Mutations in a minibinder against a cellobiose-specific PTS IIA component

The target is the cellobiose-specific IIA component of a phosphotransferase system (PTS) from Breznakia. Its site is mostly helical, with a nonpolar stretch flanked by polar and charged residues.

Target sequence: MNEEIVEQAMTIILHAGNAKATVIEAMNAFVENNDVEMVKNKIDEAGKELGKAHEIQTSLLFDEMQGKDSKVGILMVHAQDHFMNAITIRDLANIMIQMAERKQ

Starting minibinder (87 residues): SEEERKRQRRIEYEIMWLILEIVTENLTLEEIKELVEKIEEKLAELPEDNPMIKDIKEFVDAVKAGESSETLRKMAQKLLEMLIASR

Predicted starting complex, target first:
């Protein structure tokens, strides 16, 4: 496997996965501490991490559109799974916090 | 040799993959310890002068000391960022 592609996929997974795990940790802590502002701050942190993954994904997409040879391996497919899951988790967490604020 | 370099690089990426699982999954301490056992087995396949052994030692020690899973995940994140940057 091309080492550059492996490292790019691992970097996408790292940033996307960290974003997801950060939000999940915040929501678990919220169950105990009811701290809405902490969760909002963690969602913002996750957005910054997702931005890093997005930059790499965008670069790879532009390379493909310009005819560069891009073999999509299982590792890059897995990286996309992490990226989409992290976006979904962040969006759901934001909705859940809005619902919690409404009940206060 | 070129074959030995390829063998070590493959093992190094396998170790980095195991560390990545710690970063991306909200694992319990016990689950993290199980992954670190696999990481140690893979480290034993590397020659003693491979720098990854020293780079990972602090993290392995923290896991064995029973640090919280949240602390270990953040340590794994910083470790993996460093390992990727050094490639």
């Amino acid at each position: 496997m091309n080492e550059e592609i492996v490292e790019q996929a691992m970097t996408i997974i790292l940033h996307a996965g960290n974003a997801k795990a950060t939000v999940i940790e915040a929501m678990n802590a919220f169950v105990e501490n009811n701290d809405v502002e902490m969760v909002k701050n963690k969602i913002d942190e996750a957005g910054k991490e997702l931005g890093k993954a997005h930059e790499i994904q965008t670069s790879l997409l532009f390379d493909e559109m310009q005819g560069k040879d891009s073999k999509v391996g299982i590792l890059m497919v897995h990286a996309q799974d992490h990226f989409m899951n992290a976006i979904t988790i962040r969006d759901l967490a934001n909705i859940m916090i809005q619902m919690a604020e409404r009940k206060q | 040799s070129e074959e030995e370099r390829k063998r070590q690089r493959r093992i190094e990426y396998e170790i980095m993959w195991l560390i990545l699982e710690i970063v991306t999954e909200n694992l319990t301490l016990e689950e993290i310890k199980e992954l670190v056992e696999k990481i140690e087995e893979k480290l034993a396949e590397l020659p003693e002068d491979n720098p990854m052994i020293k780079d990972i030692k602090e993290f392995v020690d923290a896991v064995k000391a029973g640090e919280s899973s949240e602390t270990l995940r953040k340590m794994a994140q910083k470790l993996l960022e460093m390992l990727i940057a050094s490639r």

Structures and binding outcomes alike come from computed predictions of the interface, not from measurement. Initially, binder helix 1 lies across target M10, I13 and L14, while binder helix 4 meets target N18, A21 and E25. Each trial mutates the running best and is compared with it, and mutations carry forward only where stated.

Trial 1. L20W/E70H ranks far lower than the starting design. Binder L20 originally rests against target M10, I13 and L14, and binder E70 against target E25. The variant has no reliable placement. Tryptophan may be too bulky for this nonpolar patch, but its effect cannot be separated from that of E70H.

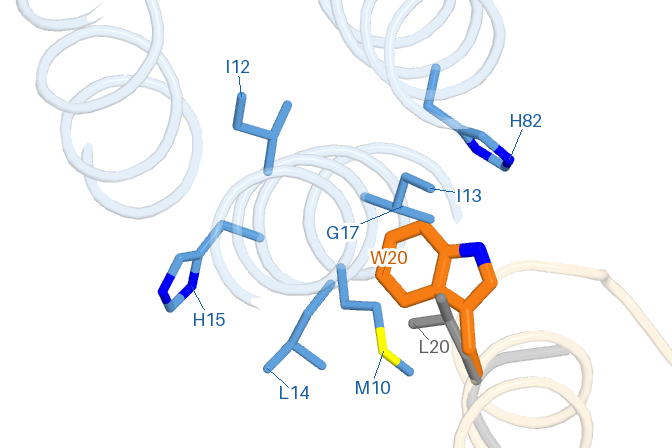
L20W on the earlier pose near target M10, I13 and L14, with the old side chain gray, the new one orange and target residues blue. Throughout, dashed lines are the polar contacts of just the one model drawn; some don't hold up in repeat predictions, and the text doesn't count them.

Trial 2. Y13V/E81N is expected to reduce affinity sharply. Binder Y13 had covered target E3, V6 and E7 and hydrogen-bonded to E7, while binder E81 sat near the like charge of target E49. No dependable complex is predicted. Valine lacks tyrosine's reach and hydroxyl, a loss that may outweigh any relief from neutralizing position 81.

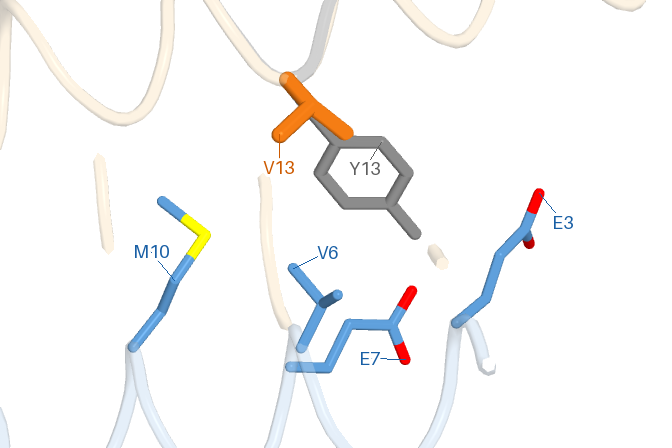
Y13V on the earlier pose, with target E3, V6, E7 and M10.

Trial 3. K74H/Q77A, both in helix 4, ranks higher and becomes the running best. Binder K74 lay near the positive target K42, whereas H74 grazes target E25. Binder Q77 gives up its packing and hydrogen bond with target N18, leaving an alanine that only brushes target L14 and N18. Elsewhere, binder Y13 and I84 gain contact with target M10, and binder L80 with target L14. Binder L20 and T24 lose some packing, and the salt bridge from binder E25 to target K20 disappears. Less repulsion or a closer seating of helix 4 could account for the gain.

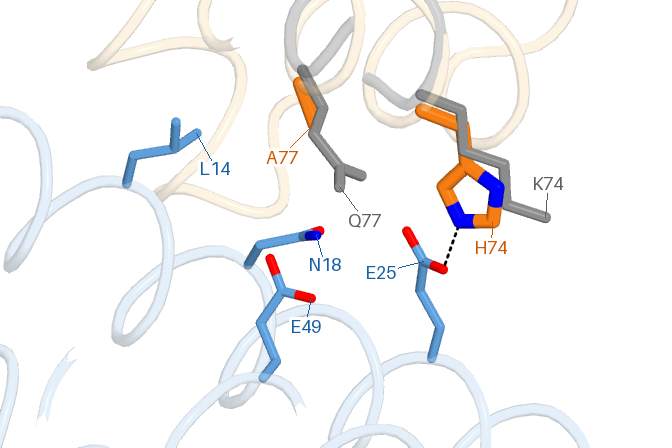
Q77A and K74H, with target L14, N18, E25 and E49.

Trial 4. With Y13R/L80E, the design ranks much lower. In the running best, binder Y13 packs against target M1, E3, V6 and M10, and binder L80 against target L14. The variant cannot be placed with confidence. Both mutations put charge where nonpolar surfaces met, which is probably costly even with target glutamates near the arginine.

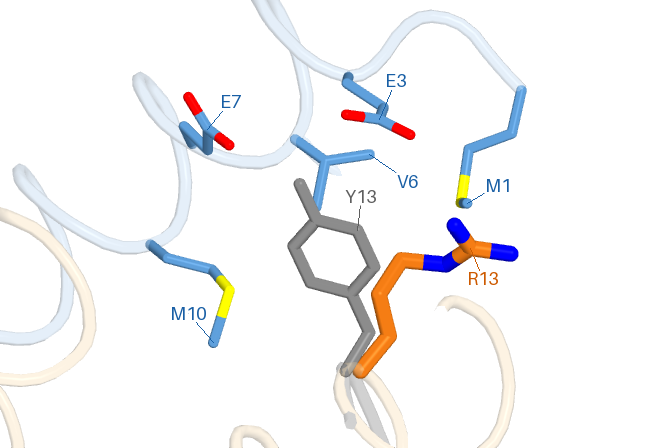
Y13R on the earlier pose, with target M1, E3, V6, E7 and M10.

Trial 5. Y13Q/E81F ranks far below the running best. It replaces the binder tyrosine that spans the target's N-terminal region and the binder glutamate that now leans on target L14. No trustworthy pose emerges. Glutamine can hydrogen-bond but offers no flat ring, so all three replacements of Y13 are consistent with a need for aromatic packing, although none is tested alone.

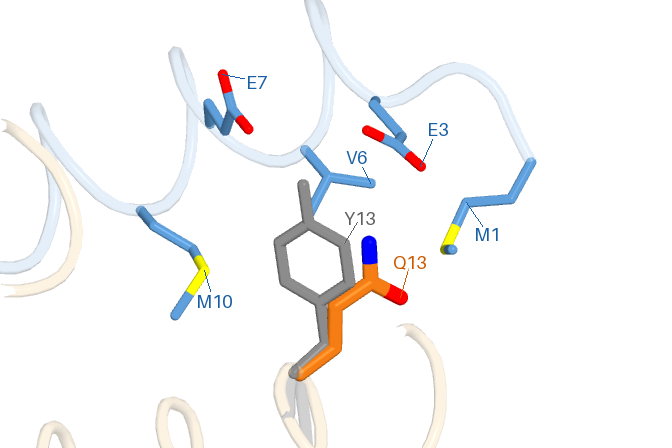
Y13Q on the earlier pose, with target M1, E3, V6, E7 and M10.

Trial 6. N50D/R87M is expected to enhance affinity, and both loop mutations carry forward. Binder position 50 has no persistent target contact before or after. Binder R87 had formed a salt bridge with target E7, which methionine merely skims. These contacts do not explain the improvement, and neither mutation can be credited individually.

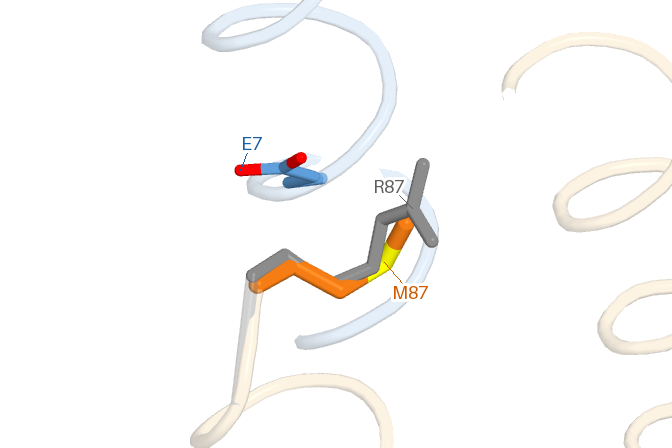
R87M beside target E7.

Trial 7. I84A ranks lower. In helix 4, binder I84 packs against target M10, whereas alanine makes only glancing contact with target T11. Binder Y13 also loses target M10, and binder E81 comes near the like-charged target E49. Position 84 appears to need a side chain large enough to cover the methionine.

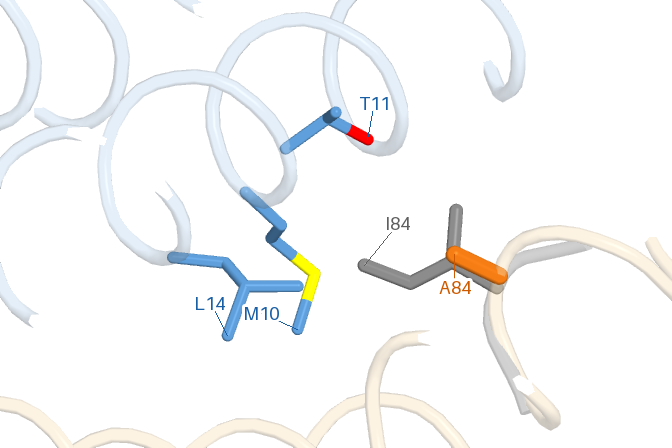
I84A, with target M10, T11 and L14.

Trial 8. For E70A/A77E, a large reduction in affinity is expected. Binder E70 had rested on target E25, and binder A77 lay just within reach of target L14 and N18. The new arrangement is too uncertain to read. Glutamate at 77 may crowd the helices and bury a charge, and shortening residue 70 may add to the cost.

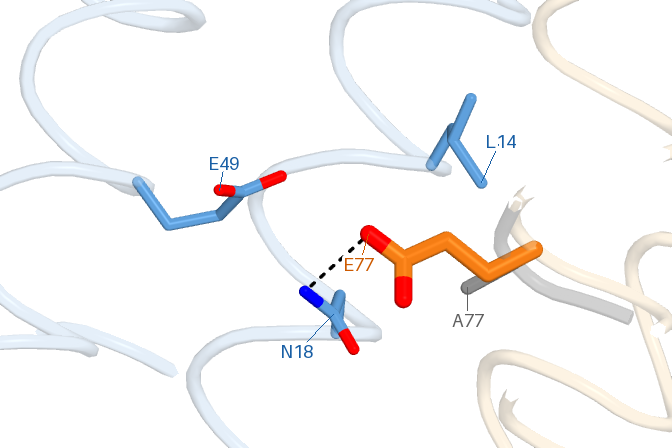
A77E, with target L14, N18 and E49.

Trial 9. W17I/R73L ranks much lower. Binder W17 had lain against target I13, L75 and H78. Binder R73 had hydrogen-bonded to target N18 and T22 and formed a salt bridge with target E25. The variant has no well-defined pose. Isoleucine lacks the indole's breadth and leucine cannot make arginine's polar bonds, so either change, or both, could be responsible.

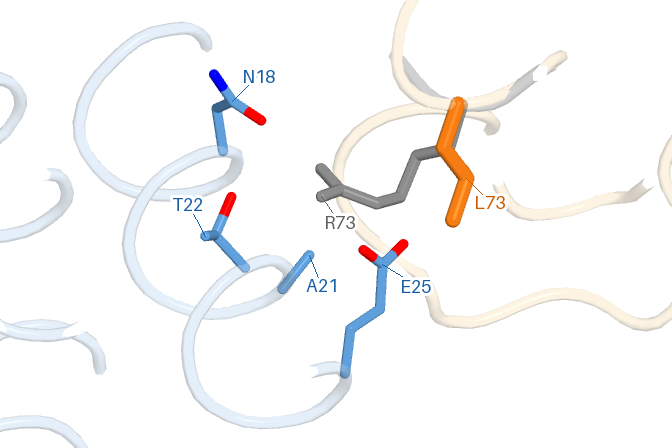
R73L on the earlier pose, with target N18, A21, T22 and E25.

Trial 10. D55E/A77Q is expected to reduce affinity. Binder position 55, in helix 3, makes no lasting target contact with either side chain. The restored Q77 packs against target N18 and binder E25 again pairs with target K20, but binder E81 approaches the like charge of target E49. This partial reversal of trial 3 suggests that a small residue suits position 77, although an effect of D55E is not excluded.

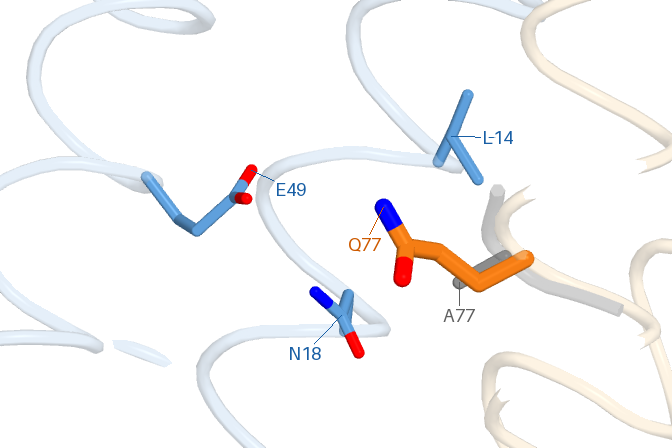
A77Q, with target L14, N18 and E49.

Trial 11. L20K puts the design far lower in the ranking. Binder L20 had packed against target I13 and L14. The binder now adopts a different pose, in which the lysine forms salt bridges with target E3 and E7. The nonpolar patch probably cannot accommodate a charge, and the new ion pairs do not appear to compensate for the lost fit.

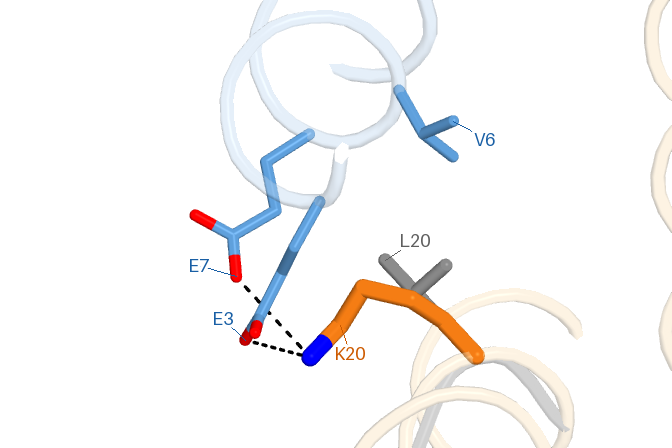
L20K, with the old binder laid onto the new pose near target E3, V6 and E7.

Trial 12. L20A/M87L ranks lower. Alanine at binder position 20 scarcely reaches target M10 and I13, and binder Y13 loses its contacts with target E3 and E7, including the hydrogen bond. Binder L87 does pack against target E7, and binder I84 gains target L14. Underfilling the center of the interface plausibly costs more than these additions return.

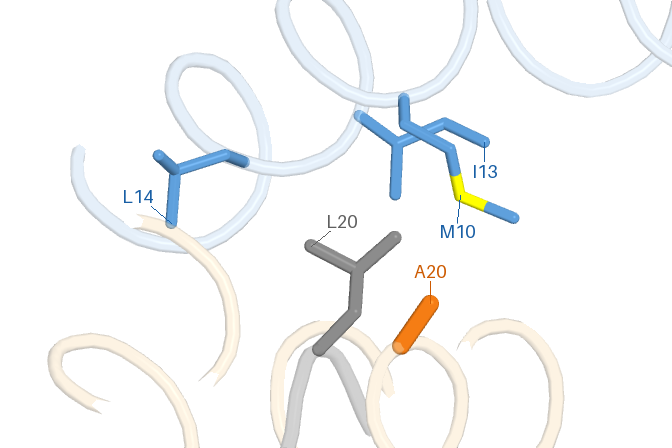
L20A, with target M10, I13 and L14.

Trial 13. V23D is expected to reduce affinity greatly. Binder V23, in helix 1, sits against target L14 and N18, and with aspartate there no reliable complex is modelled. The likely cause is the cost of stripping water from a carboxylate next to the target's leucine.

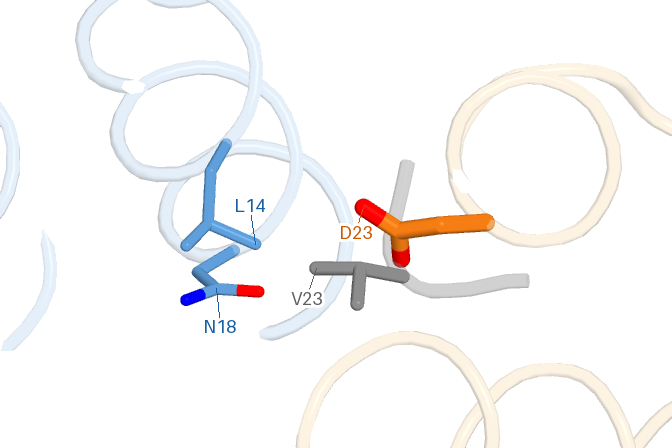
V23D, with target L14 and N18.

Trial 14. I84L ranks higher and joins the running best. Where isoleucine packed against target M10 alone, leucine engages target E7, M10 and T11. Binder R9 and M87 also gain packing against target E3 and E7, respectively. The two side chains are equal in size, so the gain probably reflects shape, since leucine branches farther from the backbone. Its greater preference for helices may also help.

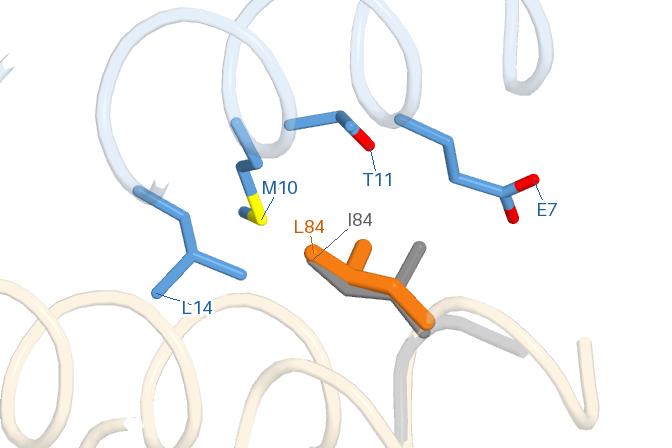
I84L, with target E7, M10, T11 and L14.

Trial 15. With N26P/E70I, expected affinity falls. Binder loop residue N26 had packed against target A21 and I24 and hydrogen-bonded to the A21 backbone. Proline, which cannot donate a hydrogen bond, keeps no stable contact, and binder I70 hardly meets target E25. Binder T24 also loses its packing with target G17 and its backbone hydrogen bond to target K20, while binder R73 loses its bond to target T22.

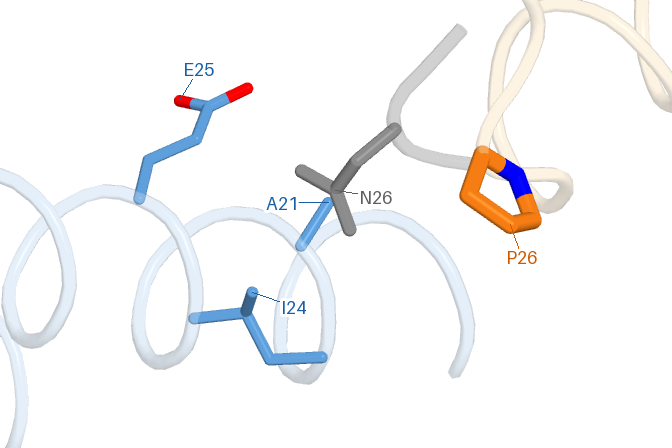
N26P, with target A21, I24 and E25.

Trial 16. E70I alone ranks lower. The packing of binder E70 against target E25 dwindles to a light touch. Binder T24 again loses target G17 and K20, and the retained N26 loses its hydrogen bond to target A21. E70I is thus enough to cause some of the losses in trial 15. Despite facing another glutamate, E70 may help to position this end of the binder.

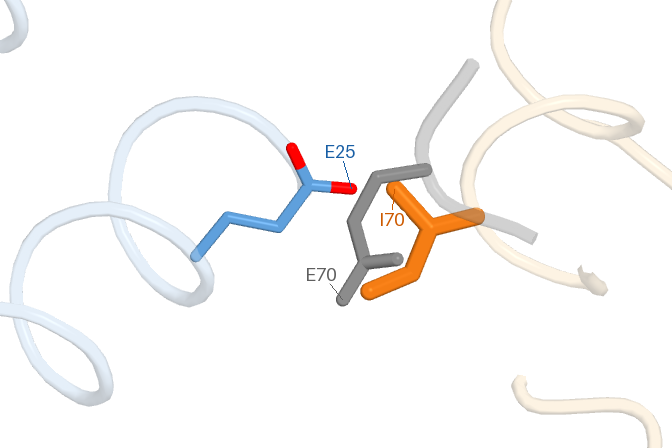
E70I beside target E25.

The overall best is the design from trial 14, N50D/K74H/Q77A/I84L/R87M. It ranks far higher than the start, and its interface is predicted with confidence.

Final sequence: SEEERKRQRRIEYEIMWLILEIVTENLTLEEIKELVEKIEEKLAELPEDDPMIKDIKEFVDAVKAGESSETLRHMAAKLLEMLLASM

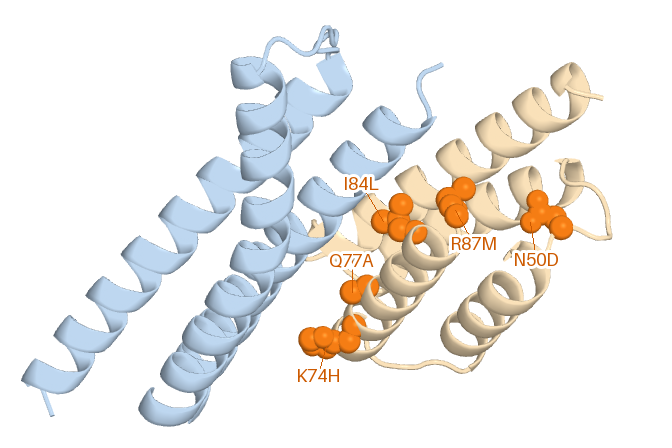
The final complex, with the target pale blue, the binder pale orange and side chains that differ from the start as orange spheres.

The predictions favor a binder that covers target M10, I13 and L14 with well-fitted nonpolar side chains. On binder helix 1, that means leucine at 20 and valine at 23, alongside aromatic residues at 13 and 17, although the aromatics are changed only in paired mutations. On helix 4, L80 covers target L14, and leucine at 84 is preferred to isoleucine, which in turn outranks alanine. A small residue seems best at 77.

Around this core, the favored design keeps polar partners. Binder R5 and R9 pair with the target's acidic N-terminal region, binder T24 and N26 hydrogen-bond to target K20 and A21, and binder R73 engages target N18, T22 and E25. Binder E70 and H74 also meet target E25, and binder E81 pairs with target K52. The predictions most clearly disfavor lysine at 20, aspartate at 23, alanine at 84 and isoleucine at 70. Paired mutations also suggest avoiding glutamate at 77 or 80 and a much larger or smaller residue at 20.